Q: The target is ribosomal silencing factor RsfS from Bacillota, which in bacteria keeps the two ribosomal subunits from joining. Here is its sequence, which may be one domain of the protein, and then the 93-residue minibinder we start from.

Target: MTALELAGKIVSCIDAKKGEDIKLLDVHDRTTLCDYFVIASGSSTPQLRAMADEIDEKLSELGIDARRREGWETADWLLLDYETVIVHLFRGEVREFYSLERLWRDAQEVDISNMVKPN
Starting binder: HPERAMELLFRSPEAWERILRAIERGDGGGIDLARAKRLERRIWDRGISIFFLDPKYRRAEARGDEEEMEEYEERMEELLEELERLLEELERQ

In silico complex, binder last:
């Protein structure tokens, strides 16, 4: 499975749980940490946990487990590290506070229209 | 501590961008790419650890557990020192 295919499945999981402002950043030429960042917002801690649980469940069915998981104590920011793809799920105000997408503001944003449900 | 960690982490993409541009120009012969990759992962892992220790510190503070507060603060300070050293090393690439 390519890193892009993995990122697409993650985006679809987030969308299935009504994640907002989903961004998929291609960072393969900006860092060696991963090929893609997936960044999304949720409106509540139960919603963030539901998004993370969906990702974990669907990828575990494919034999893919996160190398690192952080943030479940407060659930204002959940981090899932799948090596080639790193996922950040934020409550909205926390996302703006950290502004992680500014670290790679010149990174190419991937069109995700084929990974999410139409409006 | 989280604000200082974020400030330090902003230096990593800048250092890495310089390395990649040097390689594109054909000037990358003196660059140890494997070492630079290991440095970047260590930098990121330390930064992430600080970000997720801070809430634990705040919860210990809310409980009045001074012993836990001191343990988390000491750990975050150690990570910040490591983070700064690793960034300086990466920037020398």

How does that first design sit?

A: It is helical, and its first two helices face the target. All structures and binding outcomes here are computed predictions; none was measured. In helix 1, binder M6 and F10 lie against the target's helical residues Y98, L100, R102 and L103, while W16 rests on T32 in a target loop. Helix 2 does more. Its E40 hydrogen-bonds to target T31 and T32, W44 covers L33, D45 pairs with the positive R67 and R68, F51 and F52 lie over W77, and R59 pairs with the negative E73. This design is the first parent.

Q: Round 1 is E40V/R59M. What is being replaced?

A: Two polar contacts in helix 2. E40 hydrogen-bonds to target T31 and T32 and also rests on L33; R59 forms a salt bridge with target E73. With both edits the design is predicted to bind more weakly, so the parent stays. The model doesn't settle on a placement for the variant, so no new contacts can be read. A likely reason is that valine and methionine can't replace the lost hydrogen bonds and charge pairing, though the two losses can't be separated.

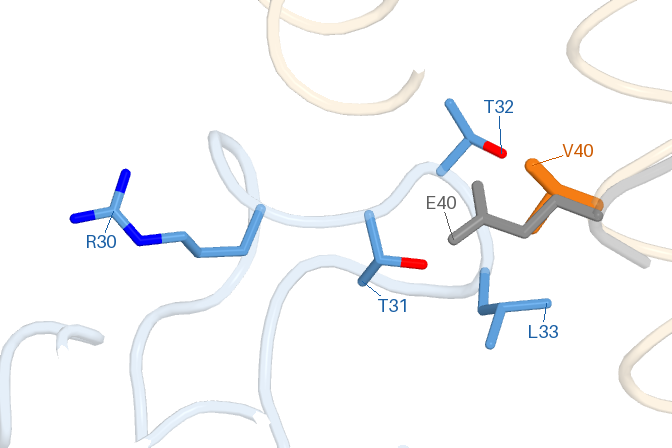
E40V laid onto the parent's pose, with the old side chain gray, the new one orange and target residues R30, T31, T32 and L33 blue. Only one of the repeated predictions is pictured each time, with dashes for its possible hydrogen bonds; a bond that most other predictions lack is treated as absent in the text.

Q: Round 2 is L20F/E40Y. Does a larger, aromatic residue do better at 40?

A: E40 has the same threonine contacts as before, and L20, in helix 1, only grazes target D29. The pair is computed to be strongly unfavorable, and the parent is kept. Again the variant has no dependable placement. Tyrosine can hydrogen-bond, but it is bulkier than glutamate and carries no charge, so it may fit poorly beside T31 and T32. L20F could share the blame.

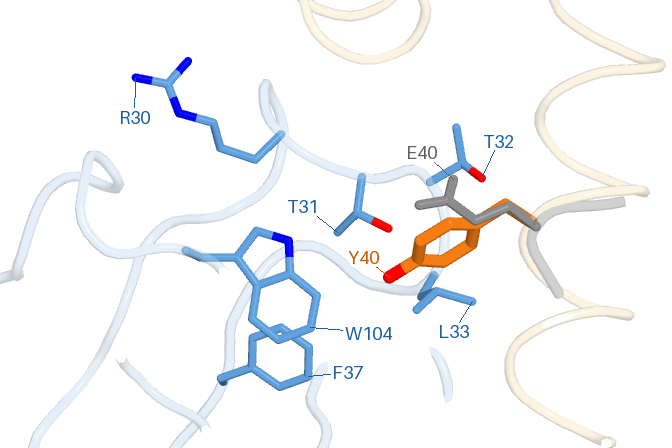
E40Y laid onto the parent's pose, beside target residues R30, T31, T32, L33, F37 and W104.

Q: Round 3 is K56R/R59K, which keeps a positive charge at both positions.

A: In the parent, R59 holds target E73 while K56, also in helix 2, hardly reaches it. The modelled interaction is essentially unchanged, and the parent stays. The roles swap: R56 now forms the salt bridge with E73, and K59 rests on target T74. Since one positive residue still pairs with E73, a level result makes sense.

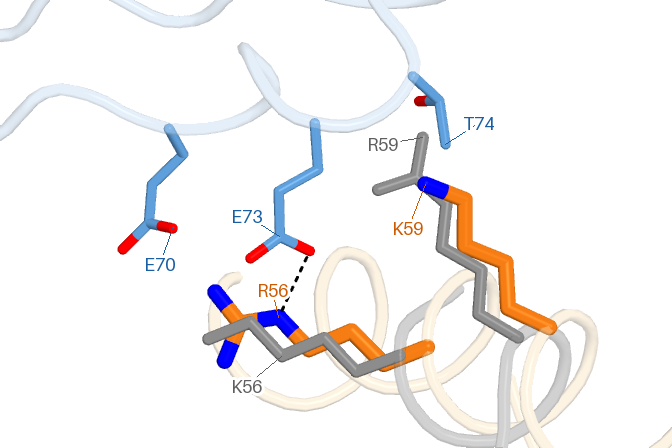
R59K and K56R near target residues E70, E73 and T74.

Q: Round 4 is L9M/L20M, two leucines in helix 1 becoming methionine.

A: Both leucines sit at the fringe, L9 lightly touching target L103 and L20 lightly touching D29. By the score the variant is neither superior nor inferior, so it isn't carried forward. M9 still just reaches L103, and M20 has no lasting contact. Elsewhere, binder W44 gains target F37 and I86, while R59 loses its hydrogen bond to the backbone of E73. Swapping one flexible hydrophobic side chain for another at the edge probably changes little.

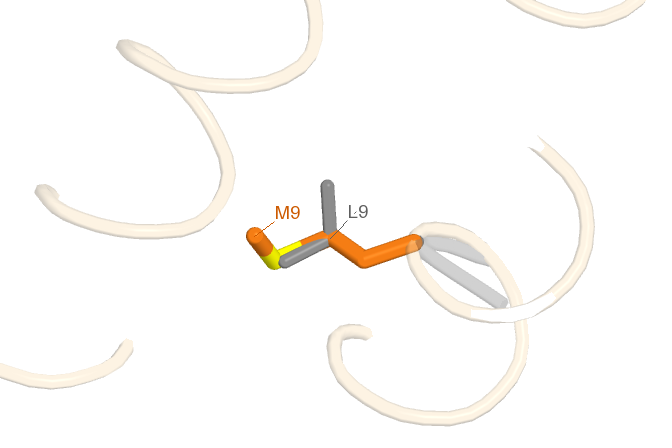
L9M, with no target residue close enough to be drawn.

Q: Round 5 is E40L/I48P. Position 40 changes again, this time with a proline further along helix 2.

A: E40 still holds T31 and T32, and I48 lies against target R68 and L79. The double edit is predicted to bind more weakly, and the parent remains. No reliable placement emerges. Proline tends to disrupt the middle of a helix, and leucine can't make glutamate's hydrogen bonds; either could account for the drop.

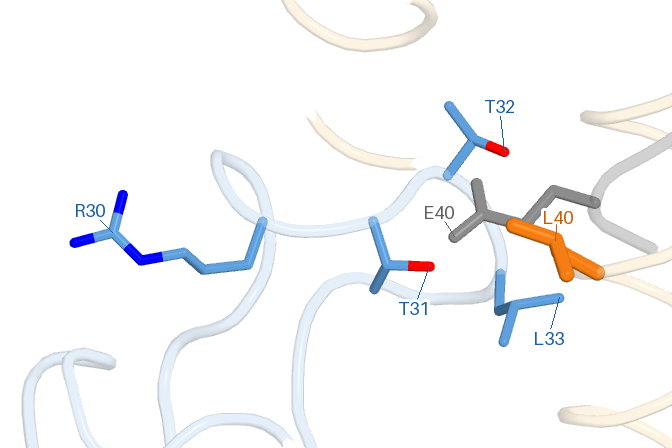
E40L laid onto the parent's pose, near target residues R30, T31, T32 and L33.

Q: Round 6 is L20S/W44Q/R59D.

A: L20 grazes D29, W44 covers target L33, and R59 pairs with E73. Together the three edits are inferior by a wide margin, and the parent is unchanged. The variant's pose is too uncertain to give contacts. The clearest liability is R59D, which would set a negative charge near the negative E73, but W44Q also removes a large hydrophobic surface, so the blame can't be assigned.

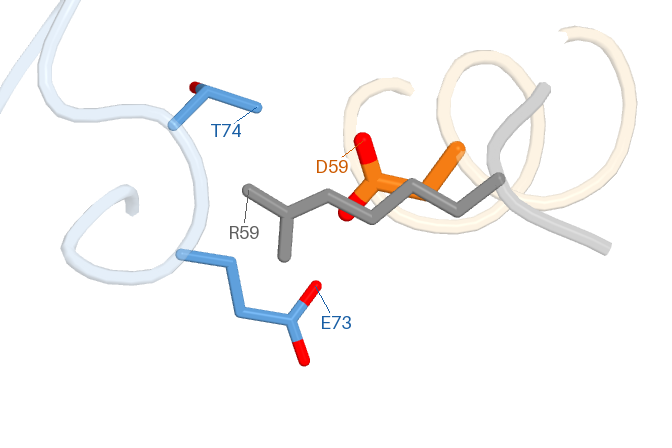
R59D laid onto the parent's pose, facing target residues E73 and T74.

Q: Round 7 is F10R/E40V.

A: F10, in helix 1, lies against target R102 and L103, and E40 makes its usual threonine contacts. The modelled interaction gets much weaker, so the parent stands. No new contacts can be trusted. An arginine at 10 would bring positive charge towards the positive R102, a plausible problem on top of losing E40.

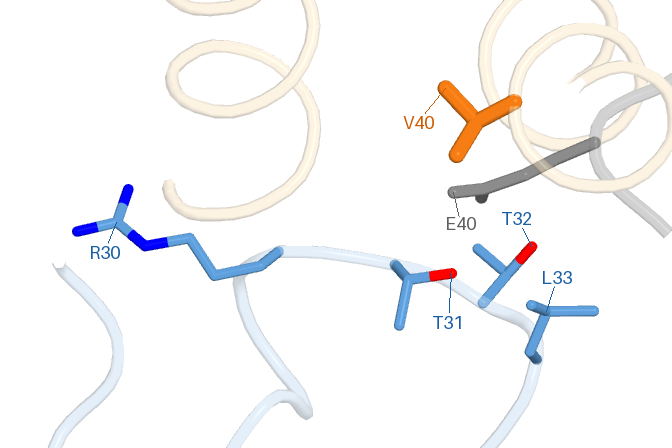
E40V beside target residues R30, T31, T32 and L33.

Q: Round 8 is K37S/W44V/R59I, all in helix 2.

A: K37 rests on target T32, W44 on L33, and R59 pairs with E73. The trio is predicted to bind far more weakly and is dropped. Its placement is unresolved too. Each edit shortens a side chain, and R59I also removes a charge, so lost reach is a reasonable inference, with no single culprit.

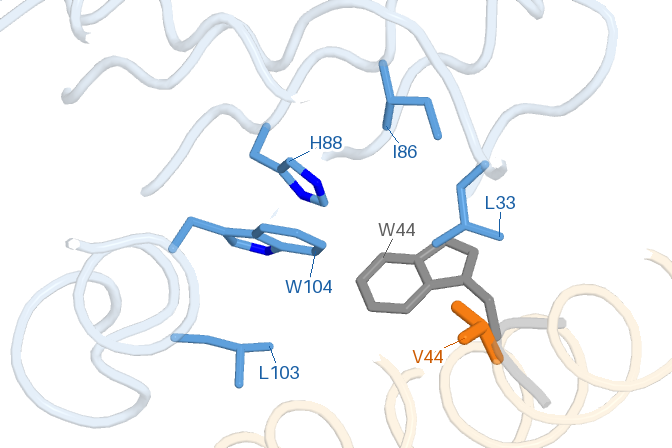
W44V near target residues L33, I86, H88, L103 and W104.

Q: Round 9 is S49D/F51L.

A: S49 hydrogen-bonds to target R68, and F51 lies against W77 and Y98. This pair is computed to be favorable, and it becomes the new parent. D49 now forms a salt bridge with R68, while L51 keeps both aromatic neighbors. W44 also reaches target F37, though R59 loses its hydrogen bond to the E73 backbone. Adding a negative charge beside a positive residue probably helps, but F51L isn't tested apart from it.

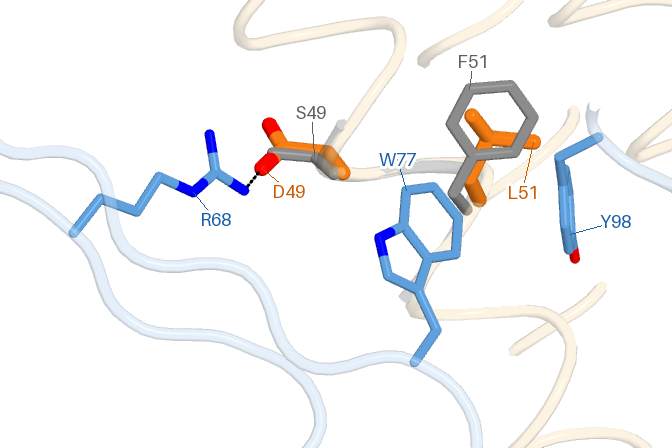
F51L and S49D near target residues R68, W77 and Y98.

Q: Round 10, on that new parent, is L9F/F10Y.

A: L9 lightly touches target L103, and F10 covers R102 and L103. The score barely moves, and the parent is kept. F9 touches L103 no more firmly than leucine did, and Y10 keeps L103 but loses R102. Elsewhere, L20 gains target R30 and W44 gains I86, while L51 loses Y98. The gains and losses may roughly cancel.

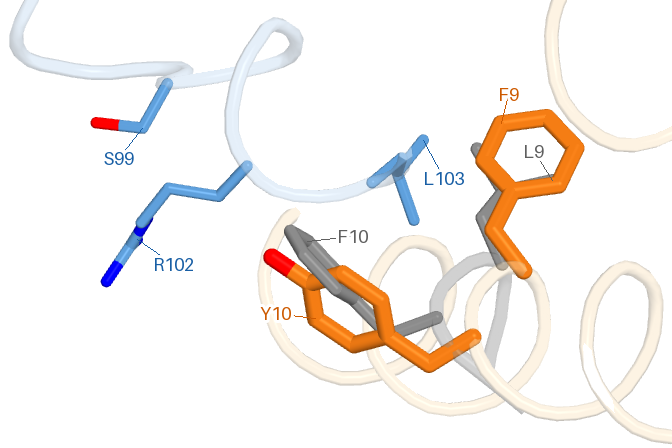
F10Y and L9F near target residues S99, R102 and L103.

Q: Round 11 is F52H/P55I. One edit removes a large hydrophobic residue, the other adds a smaller one.

A: F52 lies over target E70, G71, W77 and L79; P55, one helical turn or so further on, just brushes T74. The modelled interaction gets stronger, and both edits are carried forward. H52 keeps E70 and W77 and adds a hydrogen bond to the backbone of W77. I55 now covers T74, D76, W77 and Y98. The broader contact from isoleucine is a likely contributor, but the edits arrive together, and small shifts in helix 1 accompany them.

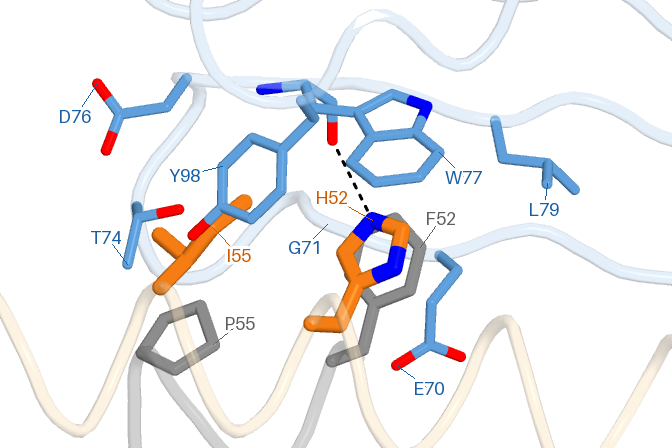
F52H and P55I near target residues E70, G71, T74, D76, W77, L79 and Y98.

Q: Round 12 is F10A/W44Y.

A: F10 still covers R102 and L103. W44 now touches target L33, F37, H88, L100 and W104. The outcome is a tie, so the parent stays. A10 only skims L103. Y44 keeps much of the tryptophan's surface and gains a hydrogen bond to H88, but loses L100; D45 also loses its salt bridge with R67. The new polar contact may offset the lost hydrophobic surface.

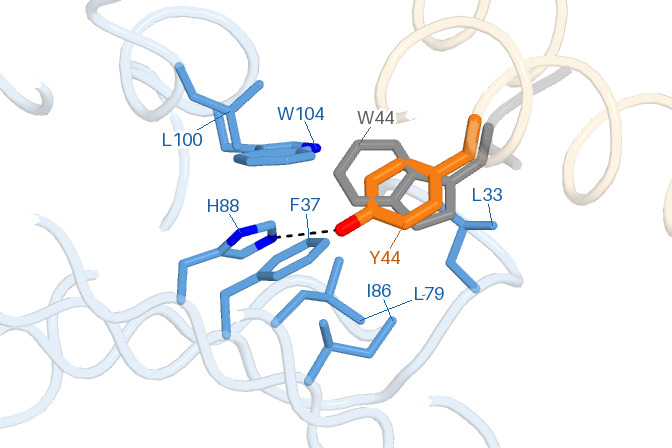
W44Y among target residues L33, F37, L79, I86, H88, L100 and W104.

Q: Round 13 is M6Q/W44Y/D45F. W44Y returns with different partners.

A: M6 covers target L100 and L103, W44 is as just described, and D45 forms salt bridges with R67 and R68. The trio is predicted to bind more tightly and becomes the parent. Q6 hydrogen-bonds to the backbone of Y98, Y44 again pairs with H88, and F45 lies against R68, L79 and D81. There are costs: D49 loses its salt bridge with R68, and R41 loses a hydrogen bond to the L33 backbone. Trading charge for aromatic surface at 45 may pay here, but no round isolates it.

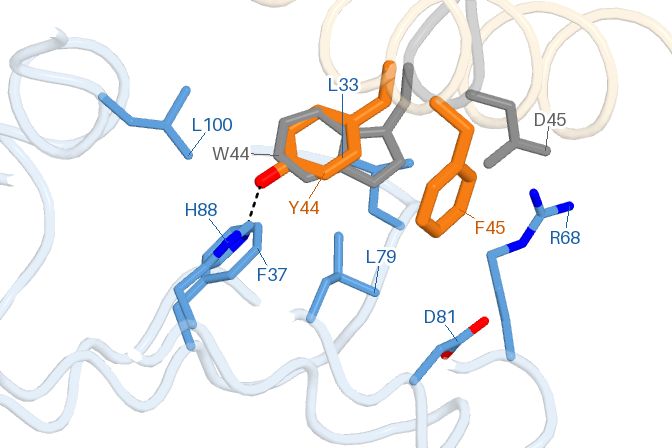
W44Y and D45F near target residues L33, F37, R68, L79, D81, H88 and L100.

Q: Round 14 is S12M/R85E, one edit in helix 1 and one in helix 3.

A: Neither old residue has a steady target contact. Even so, the variant is superior by the score and is carried forward. M12 lightly touches target L33 and W104, and E85 touches nothing. Nearby, P13 gains L103 as L9 loses it. A little added hydrophobic contact from M12 may help, but contacts this slight explain the gain only in part.

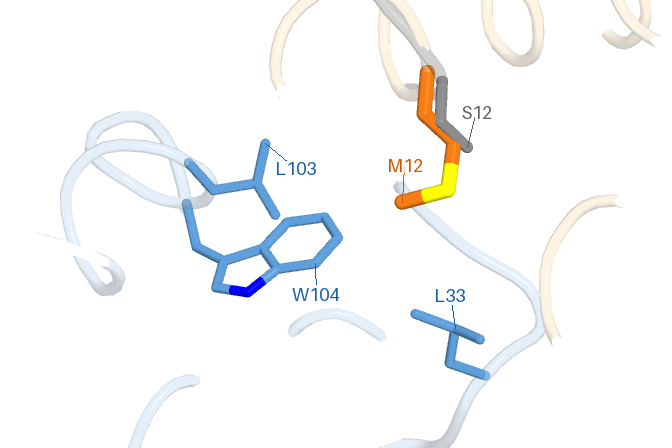
S12M near target residues L33, L103 and W104.

Q: Round 15 is F10A/W16M, two aromatic residues in helix 1 becoming smaller.

A: F10 covers target R102 and L103, and W16 rests on T32. The change is computed to be favorable, and it gives a new parent. Yet A10 only skims L103, and M16 only skims T32. L9 regains L103, while P2 loses Y98 and P13 loses L103. The contacts don't explain this improvement; they suggest only that neither bulky aromatic is essential.

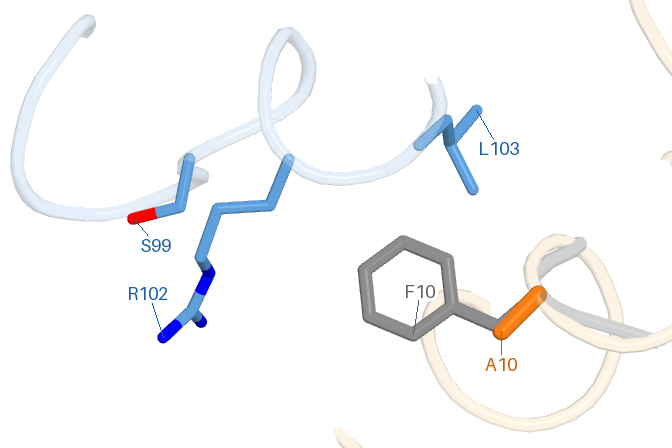
F10A near target residues S99, R102 and L103.

Q: Round 16 is R41Y/I55Y, both in helix 2.

A: R41 forms a salt bridge with target D81 and rests on L33 and R67; I55 covers T74, D76, W77 and Y98. The pair is predicted to bind much more weakly, so the parent stays. Y41 hydrogen-bonds to D81 in place of the salt bridge. Y55 gains V94 and a hydrogen bond to D76 but loses W77. Elsewhere, Q6 loses the Y98 backbone, I48 loses L100, and R59 loses the T74 backbone. Losing the charge pair with D81 may matter, but the surviving contacts leave so large a drop partly unexplained.

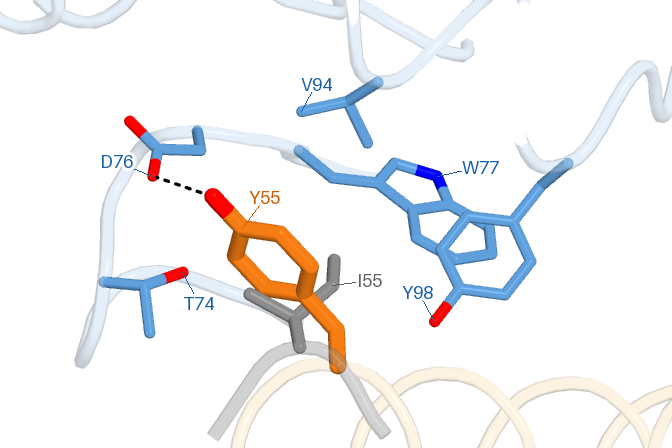
I55Y near target residues T74, D76, W77, V94 and Y98.

Q: Which design is best overall, then?

A: The one set by F10A/W16M, which is predicted to bind far more tightly than the starting design.

Final binder: HPERAQELLARMPEAMERILRAIERGDGGGIDLARAKRLERRIYFRGIDILHLDIKYRRAEARGDEEEMEEYEERMEELLEELEELLEELERQ

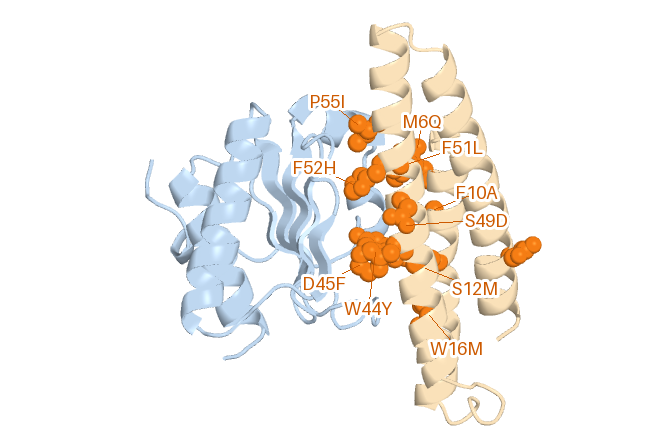
The whole final complex, with the target pale blue, the binder pale orange, and the side chains that differ from the start shown as orange spheres.

Q: What does this target want from a binder?

A: The predictions favor a second helix that mixes hydrophobic cover with well-placed polar groups. Position 40 favors glutamate, which hydrogen-bonds to target T31 and T32; valine, leucine and tyrosine all appear in losing combinations. Position 44 favors a large aromatic near L33, F37 and W104. Tryptophan and tyrosine both serve, and tyrosine adds a hydrogen bond to H88, while glutamine and valine appear only in heavy losses.

Around W77 and Y98, the best design uses leucine at 51, histidine at 52 and isoleucine at 55. Phenylalanine at 45 covers R68 and L79. These came in winning combinations, so their separate worth is unproven. Near the acidic E73 and D76, positions 56 and 59 favor positive side chains. Lysine at 59 holds level when arginine sits at 56, whereas methionine, isoleucine and aspartate at 59 accompany losses. Arginine at 41 suits D81.

Helix 1 is more forgiving. Position 10 tolerates tyrosine or alanine, though arginine there accompanies a large loss, and glutamine at 6 can reach the Y98 backbone. What the predictions advise against is removing E40, placing negative charge beside E73, or putting proline at 48, always remembering that each of these was tried only alongside other edits.